# Fitting a nanobody to UPF0235 protein DMD54_11460

The surface this nanobody covers combines parts of helices, a bit of strand and neighboring loops, one rich in glycine and proline. It belongs to the bacterial UPF0235 protein DMD54_11460. Every structure and binding outcome here is computed rather than measured.

Target sequence: MSHPLGPPHGPGGLTARLVLHVVPRAATTAVAGRHGDAIKIRIAAPPVDGAANDELVRFLAQRLGIPRSAIRITAGESARRKTVSIGGIATAAAIRLLEGV

Starting nanobody: QLQLQESGPGLVKPSETLSLTCTVSGGSIIRIFVYWGWIRQPPGKGLEWIGHIYYLGYTDYNPSLENRVTISVDTSKNQFSLKLSSVTAADTAVYYCARFLLDYEDDRPSLSDYRGQGTLVTVSS

Backbone model:
């Protein structure tokens, strides 16, 4: 018996897990290659009062076409290196969209 | 112009699985912010949302149906599908495939003007 849990809002069983390196205070928010095993993302927000985290979640939702509620920062909330969980899509698909077109 | 067309059997026996396919023409189902889904209307009643899918696999289902519903997408055929298991007479309805749109600030896609003509599926012995 494996019943996929109803969404966390996010569909059925799949959860992408991304490791990100965030660089705040950028002119525009954009993916900027890799930093080790992490996808590097420049964030057009200061690193204060959750502003950079809010902008990161907005960017990811916009880039992937999914609701913001499907995205949670699960580790590194106040650090440059962050882990993000994205419900409803596979890790490989999320990486392709972030790093590709 | 975008067109959606349902196909599948119009008669399904109780306890079996209702299976429908929607073929999208005039546009690609691979579109950011665009979700593809199913609604139904039982005879004499209002529309009921069944669920929808994003081309990457993100799905959401009506909680009253979620343990019986699977919605799938086949991007290579520009199609998406519905399977509803363990049907009863209560599942007799006109089924429509439809396009849903996620606005930037919204948390749920909403039904757009594009839907198929509908197909009656009768659950009967």
């Amino acid at each position: 018996m494996s019943h996929p849990l109803g969404p966390p809002h996010g569909p059925g069983g799949l959860t992408a897990r991304l490791v990100l390196h965030v660089v705040p205070r950028a002119a525009t928010t954009a993916v900027a290659g890799r930093h080790g095993d992490a996808i590097k993302i420049r964030i057009a927000a200061p690193p204060v009062d959750g502003a950079a985290n809010d902008e990161l979640v907005r960017f990811l939702a916009q880039r992937l076409g999914i609701p913001r509620s499907a995205i949670r920062i699960t580790a590194g909330e106040s650090a440059r290196r962050k882990t993000v969980s994205i419900g409803g899509i596979a890790t490989a698909a999320a990486i392709r969209l972030l790093e590709g077109v | 112009q975008l067109q959606l067309q349902e196909s599948g059997p119009g008669l399904v026996k109780p306890s079996e699985t209702l299976s429908l396919t929607c073929t999208v023409s005039g546009g690609s189902i691979i579109r950011i912010f665009v979700y593809w889904g199913w609604i139904r209307q039982p005879p004499g009643k209002g529309l009921e949302w069944i669920g929808h899918i994003y081309y990457l696999g993100y799905t959401d289902y009506n909680p009253s149906l979620e343990n019986r519903v699977t919605i799938s997408v086949d991007t290579s055929k520009n199609q998406f599908s519905l399977k509803l298991s363990s049907v009863t007479a209560a599942d007799t309805a006109v089924y429509y495939c439809a396009r849903f749109l996620l606005d930037y600030e919204d948390d749920r896609p909403s039904l757009s003007d594009y839907r198929g003509q509908g197909t009656l599926v009768t659950v009967s012995s």

Residues are numbered sequentially along each chain, not by an antibody scheme, and belong to the binder unless marked as the target's. Each mutant is made from and compared with the template, the best design so far. The first template is the starting nanobody, which has no reliable placement on the target.

## 1. Asp107 to Ser

What does Asp107 to Ser in CDR3 do to binding?

Result: It weakens predicted binding. A negative charge disappears, but neither design is placed reliably, so contacts cannot explain why.

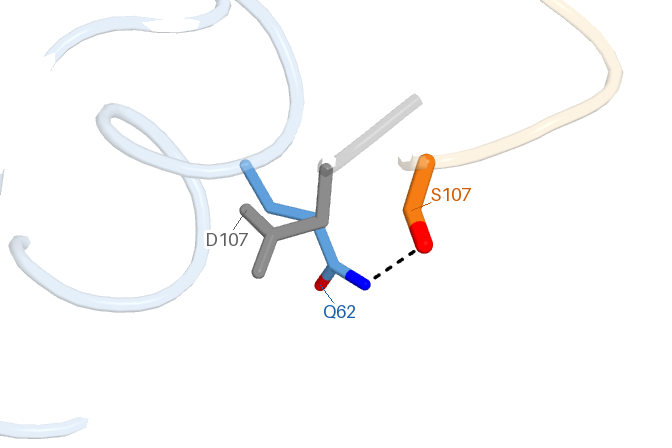
Asp107 to Ser near target Gln62, with the template overlaid on the mutant's pose, the old side chain gray, the new orange and target residues blue. Throughout, dashed lines are the polar contacts of just the one model drawn; only those that persist from model to model count as bonds in the text.

## 2. Leu56 to Asn

Would Leu56 to Asn in CDR2 tighten or loosen the grip on the target?

Result: Loosen it, the prediction says. A polar amide replaces a hydrocarbon, and the docking stays uncertain.

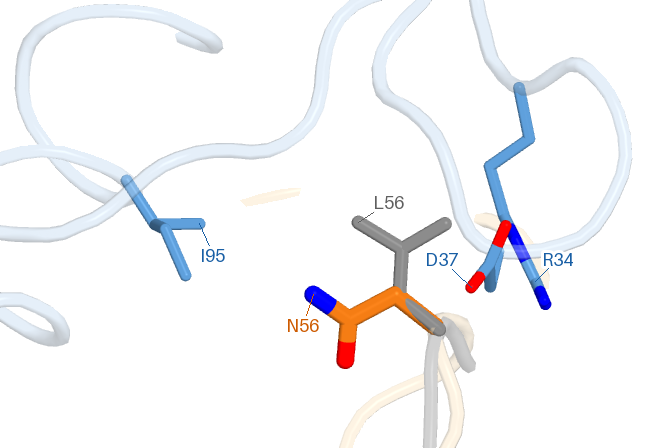
Leu56 to Asn, overlaid near target Arg34, Asp37 and Ile95.

## 3. Leu56 to Val

Is the Leu56 to Val mutant worse at binding than the template?

Result: Yes, it is modelled as worse. Valine is still hydrophobic but shorter, and there are no trustworthy contacts to interpret.

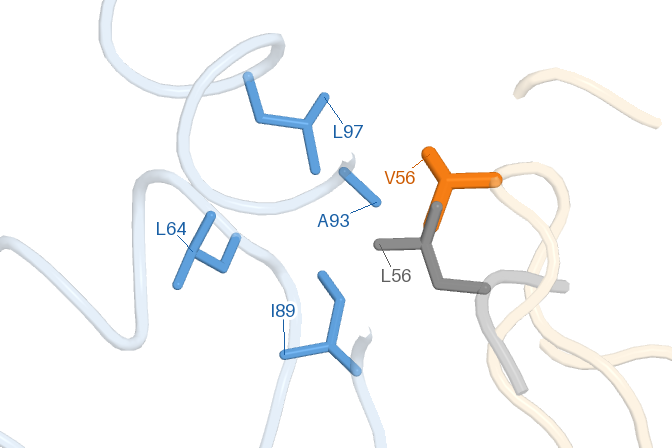
Leu56 to Val near target Leu64, Ile89, Ala93 and Leu97.

## 4. Tyr58 to Val, Leu102 to Ala

Does Tyr58 to Val in CDR2, with Leu102 to Ala in CDR3, improve binding?

Result: No, predicted binding declines. Both side chains shrink, but without a dependable pose the cause remains open.

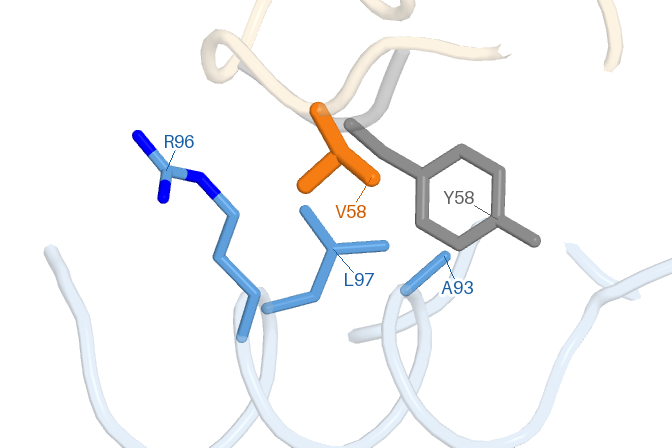
Tyr58 to Val, overlaid near target Ala93, Arg96 and Leu97.

## 5. Asp60 to Gln, Asp107 to Leu

Which way do Asp60 to Gln in CDR2 and Asp107 to Leu shift affinity?

Result: Downward; predicted affinity drops. Both mutations remove negative charge, and the placement is still unresolved. The starting nanobody remains the template.

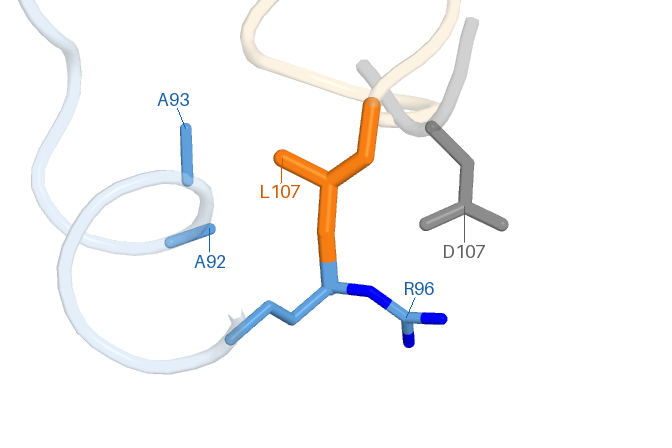
Asp107 to Leu, overlaid near target Ala92, Ala93 and Arg96.

## 6. Tyr104 to Phe

What does Tyr104 to Phe in CDR3 do to binding?

Result: It greatly strengthens predicted binding, and this mutant becomes the template. A credible pose emerges: Phe104 rests against target Ala61 and Gln62, and its backbone hydrogen-bonds to target Arg68. Only a hydroxyl is removed, which suggests that this helical patch suits a fully nonpolar ring.

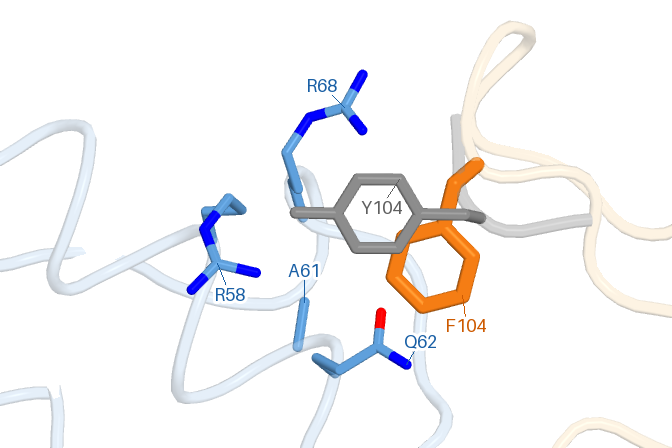
Tyr104 to Phe near target Arg58, Ala61, Gln62 and Arg68.

## 7. Tyr54 to Asn, Gly57 to Leu

Would Tyr54 to Asn and Gly57 to Leu, both in CDR2, tighten or loosen the grip?

Result: Loosen it, as modelled. Tyr54 hydrogen-bonds to the backbone of target Leu64 and lies against target Gly65 and Ile66. The shorter Asn54 loses the bond and only grazes that pair. Leu57, like glycine, just brushes target Gly88. New packing by Leu56 on target Leu64 and Tyr58 on target Ile66 apparently fails to compensate, though neither mutation is isolated.

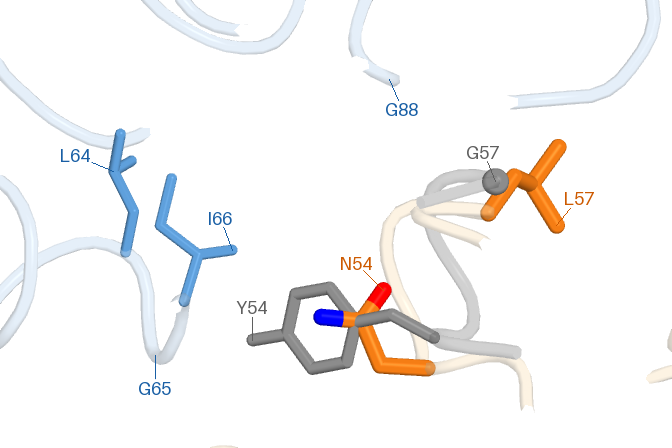
Tyr54 to Asn and Gly57 to Leu near target Leu64, Gly65, Ile66 and Gly88.

## 8. Ile32 to Arg, Tyr58 to Phe

Is the mutant with Ile32 to Arg in CDR1 and Tyr58 to Phe worse at binding?

Result: No, the predictions are comparable, and the template stays. Arg32 keeps isoleucine's packing against target Leu64 and Gly65, perhaps through its hydrocarbon stem. Phe58 retains contact with target Pro67, Ala70 and Gly87 and the backbone hydrogen bond to target Gly88, but stops packing against that glycine. Phe104 loses its packing with target Ala61.

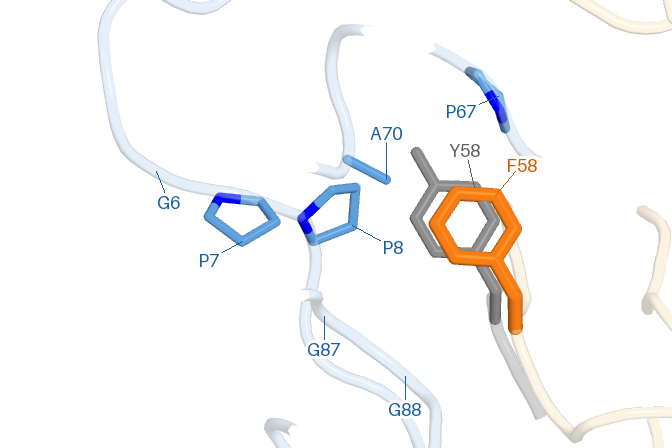
Tyr58 to Phe near target Pro67, Ala70, Gly87 and Gly88.

## 9. Tyr58 to Trp

Compared with the template, does Tyr58 to Trp improve binding?

Result: No, predicted binding declines sharply. Tyrosine nestles among target Pro67, Ala70, Gly87 and Gly88, whereas the mutant has no convincing placement. The larger indole may not fit there.

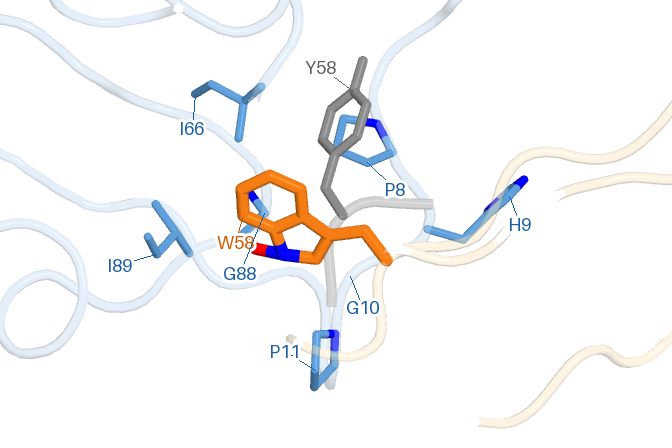
Tyr58 to Trp near target Pro11, Ile66, Gly88 and Ile89.

## 10. Ile53 to Trp, Phe104 to Val

In which direction do Ile53 to Trp in CDR2 and Phe104 to Val shift affinity?

Result: Steeply downward, by prediction. The pose becomes unreliable. Valine may be too small to replace the ring against target Ala61 and Gln62. Ile53 has no consistent target contact, but tryptophan there could disturb the binder's own loop.

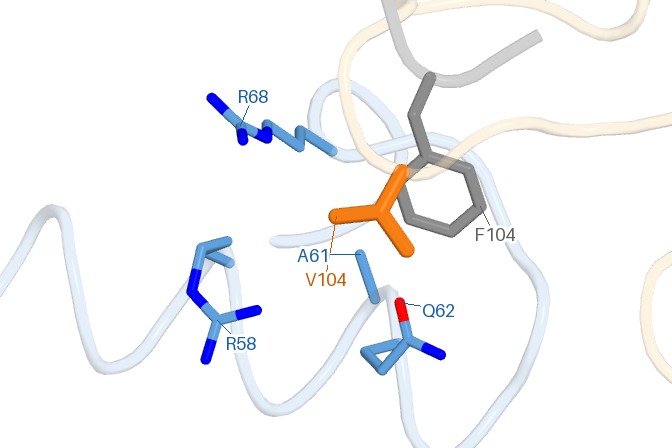
Phe104 to Val near target Arg58, Ala61, Gln62 and Arg68.

## 11. Tyr58 to Phe, Glu105 to Asp

What does Tyr58 to Phe, with Glu105 to Asp in CDR3, do to binding?

Result: It greatly weakens predicted binding. No dependable pose remains. Phe58 is tolerated in mutant 8, so suspicion falls on Asp105 or the combination. Yet Glu105 only skims target Arg68, so the contacts explain little.

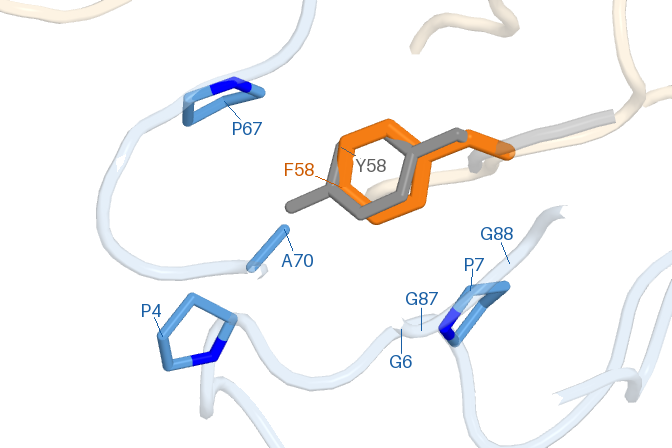
Tyr58 to Phe, overlaid on the template's pose near target Pro67, Ala70, Gly87 and Gly88.

## 12. Phe33 to Gly, Asp106 to Thr

Would Phe33 to Gly in CDR1 and Asp106 to Thr in CDR3 tighten or loosen the grip?

Result: Tighten it, the prediction says, and both mutations join the template. Phe33 presses against target Gln62 and Gly65, while Gly33 merely grazes the latter. Position 106 makes no lasting contact before or after. The binder shifts: Ile32 trades target Gly65 for target Leu97, and Leu56 reaches target Ala93. Removing the ring may allow this hydrophobic packing, but the two mutations' effects cannot be separated.

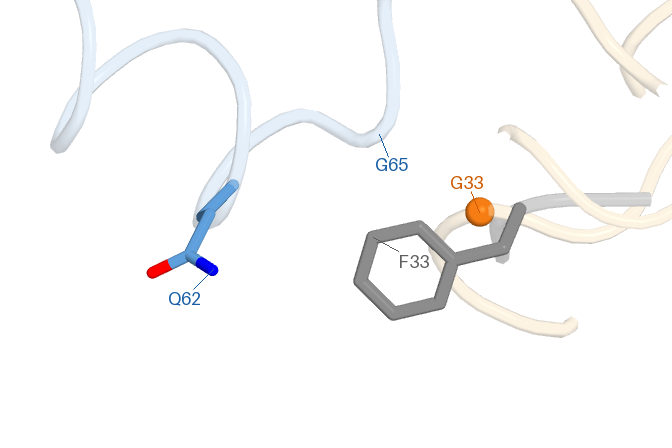
Phe33 to Gly near target Gln62 and Gly65.

## 13. Asp60 to Glu

Is the Asp60 to Glu mutant worse at binding than the template?

Result: No, they are modelled as comparable, and the template is kept. Aspartate has no regular target partner. The pose shifts and the longer glutamate just reaches target Pro67, apparently too lightly to matter.

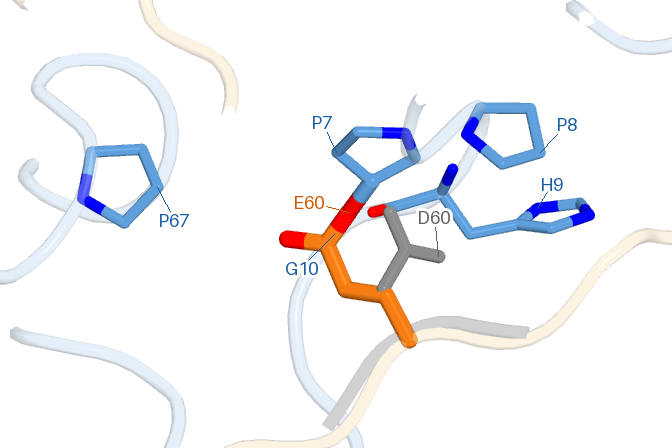
Asp60 to Glu, overlaid near target Pro8, His9 and Pro67.

## 14. Gly57 to Leu, Tyr58 to Leu

Does combining Gly57 to Leu with Tyr58 to Leu improve binding?

Result: No, predicted binding declines severely. In the template, Gly57 brushes target Pro11 and Gly88, and Tyr58 lies against target Pro67, Ala70, Gly87 and Gly88. The mutant cannot be placed reliably. Added bulk, the missing ring or both could be responsible.

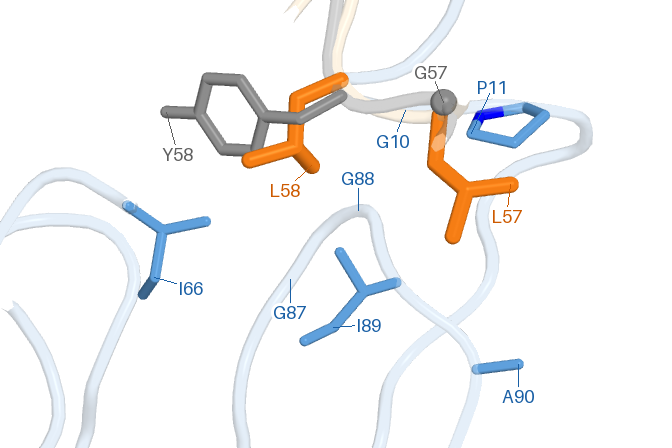
Gly57 to Leu and Tyr58 to Leu, overlaid on the template's pose near target Pro11, Ile66, Gly87 and Gly88.

## 15. Tyr54 to Ser, Leu56 to Phe

Which way do Tyr54 to Ser and Leu56 to Phe move affinity?

Result: Downward; predicted affinity drops a long way. Ser54 gives up tyrosine's hydrogen bond and its packing along target Leu64 to Ile66. Phe56 meets target Ile66, Ile89 and Leu97, where leucine meets target Ile89 and Ala93. The binder moves, drawing Tyr58 off target Ala70 and Gly87. The new ring's contacts seem a poor exchange for these losses.

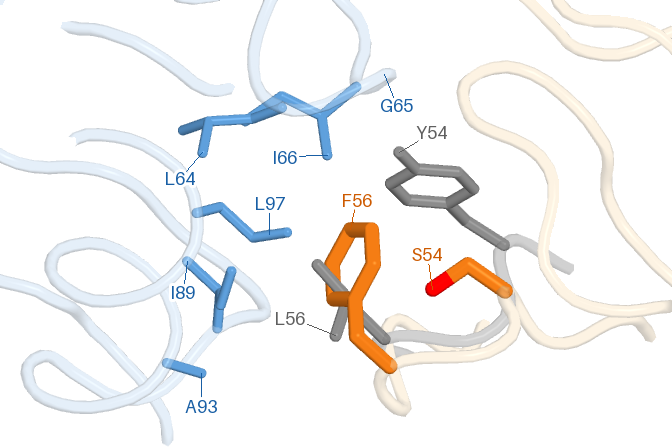
Tyr54 to Ser and Leu56 to Phe near target Leu64, Ile66, Ile89 and Leu97.

## 16. Leu56 to Met

What does Leu56 to Met do to binding?

Result: It weakens predicted binding. Methionine keeps target Ile89 but loses target Ala93, and in the shifted pose Tyr58 leaves target Ala70 and Gly87. With Asn and Val also faring worse, leucine's particular length and branching probably matter beyond hydrophobicity.

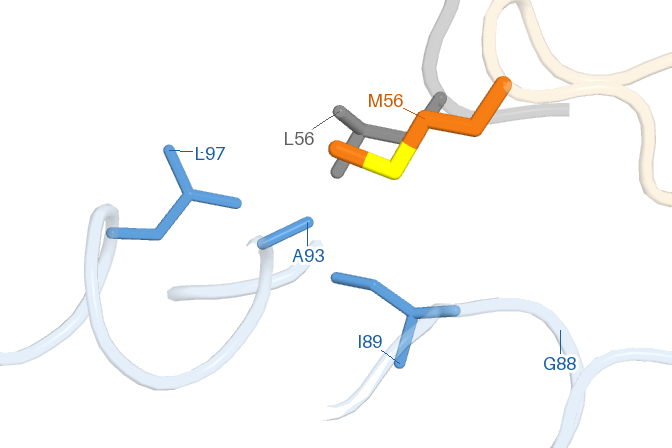
Leu56 to Met near target Gly88, Ile89, Ala93 and Leu97.

## 17. Gly57 to Phe

Would Gly57 to Phe tighten or loosen the grip?

Result: Loosen it considerably, as modelled. The ring only grazes target Gly88, as glycine already does. The pose changes, with Leu56 losing target Ile89 and Tyr58 losing target Ala70 and Gly87. Glycine's small size or backbone freedom may be what lets its neighbors settle.

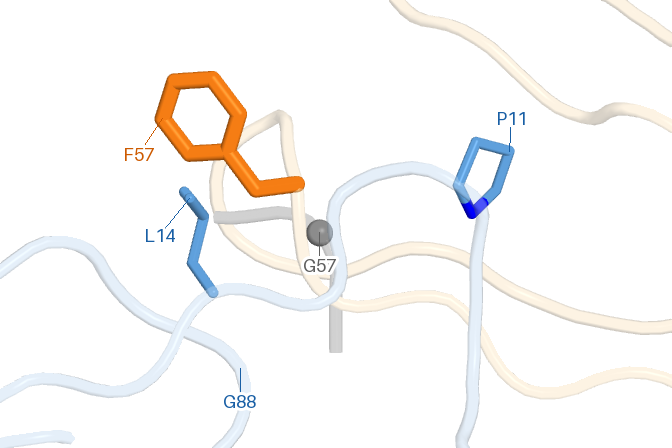
Gly57 to Phe near target Pro11, Leu14 and Gly88.

## 18. Thr59 to Tyr, Pro109 to Ile

Is the mutant with Thr59 to Tyr in CDR2 and Pro109 to Ile in CDR3 worse at binding?

Result: No, it is predicted to be better and becomes the template. Thr59 skims target Pro8 and His9, whereas Tyr59 lies against target Pro11 and Gly12. Ile109 brushes target Pro67, where proline has no stable contact. Tyr58 gains target Pro11 but loses target Ala70 and Gly87, Phe104 gains target Gly65, and Leu56 loses target Ala93. Aromatic rings often pair well with proline and glycine, a plausible explanation, although either mutation could contribute.

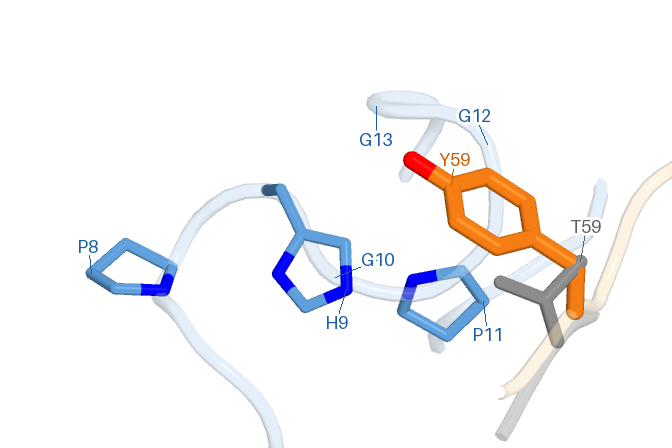
Thr59 to Tyr near target Pro8, His9, Pro11 and Gly12.

## 19. Ile32 to Met, Tyr58 to Phe

Does Ile32 to Met with Tyr58 to Phe improve on the template's binding?

Result: No, predicted binding declines. Met32 keeps target Leu64 but exchanges target Leu97 for target Arg63 and Gly65. Phe58 keeps the backbone bond to target Gly88 but swaps target Pro11 and Ile66 for target Ala70. Leu102 also loses target Gly65. Lost hydrophobic packing at either mutated position may explain the decline.

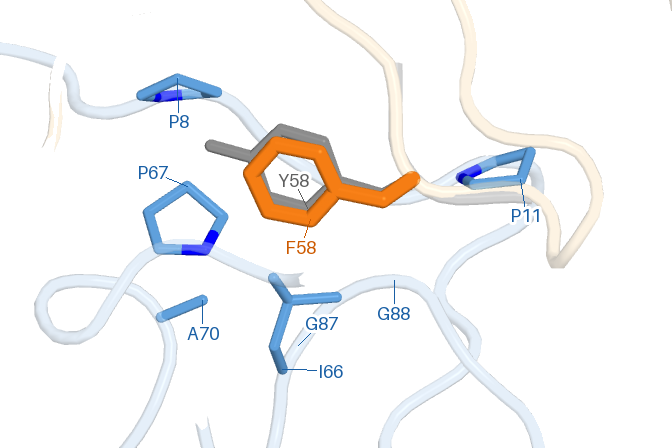
Tyr58 to Phe near target Pro11, Ile66, Pro67, Ala70 and Gly88.

## What this target wants from a binder

Mutant 18 is the best overall, carrying Phe33 to Gly, Thr59 to Tyr, Tyr104 to Phe, Asp106 to Thr and Pro109 to Ile. Its predicted binding is far better than the starting nanobody's, and its interface is modelled with confidence.

Final nanobody: QLQLQESGPGLVKPSETLSLTCTVSGGSIIRIGVYWGWIRQPPGKGLEWIGHIYYLGYYDYNPSLENRVTISVDTSKNQFSLKLSSVTAADTAVYYCARFLLDFETDRISLSDYRGQGTLVTVSS

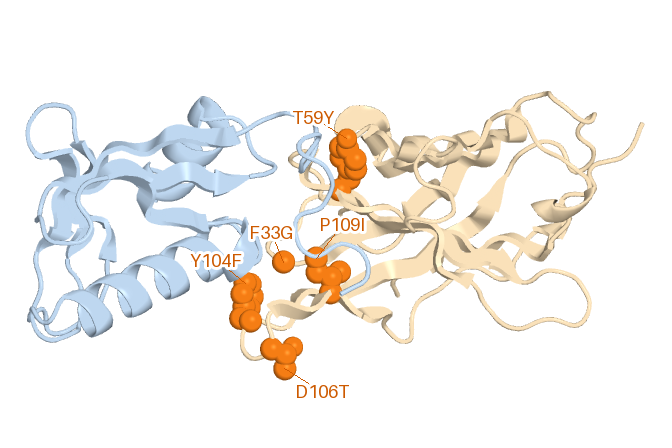
The whole final complex, with the target pale blue, the binder pale orange and side chains that differ from the start as orange spheres.

The predictions favor aromatic and aliphatic side chains around target Leu64 to Pro67, secured by hydrogen bonds to the target's backbone. Tyr54 bonds to target Leu64 and Tyr35 to target Gly65, while Leu102 covers target Gly65 to Pro67. Branched hydrocarbons suit the adjoining patch, with Ile32 on target Leu64 and Leu97, and Leu56 on target Ile89.

In CDR2, they favor glycine followed by tyrosines. Gly57 and Tyr58 bond backbone to backbone with target Gly12 and Gly88, respectively, and both Tyr58 and Tyr59 meet target Pro11. In CDR3, they favor nonpolar Phe104 against target Ala61 and Gln62, and acidic Asp107, which forms a salt bridge with target Arg68 and hydrogen-bonds to target Ser69. The backbones of Phe104 and Glu105 also hold that arginine.

The predictions argue against replacing Leu56, adding bulk at Gly57, enlarging Tyr58 to tryptophan or restoring tyrosine at 104. Removing Asp107's charge and shrinking Tyr54 also look unfavorable, though the former is tested only without a reliable pose and the latter only alongside other mutations.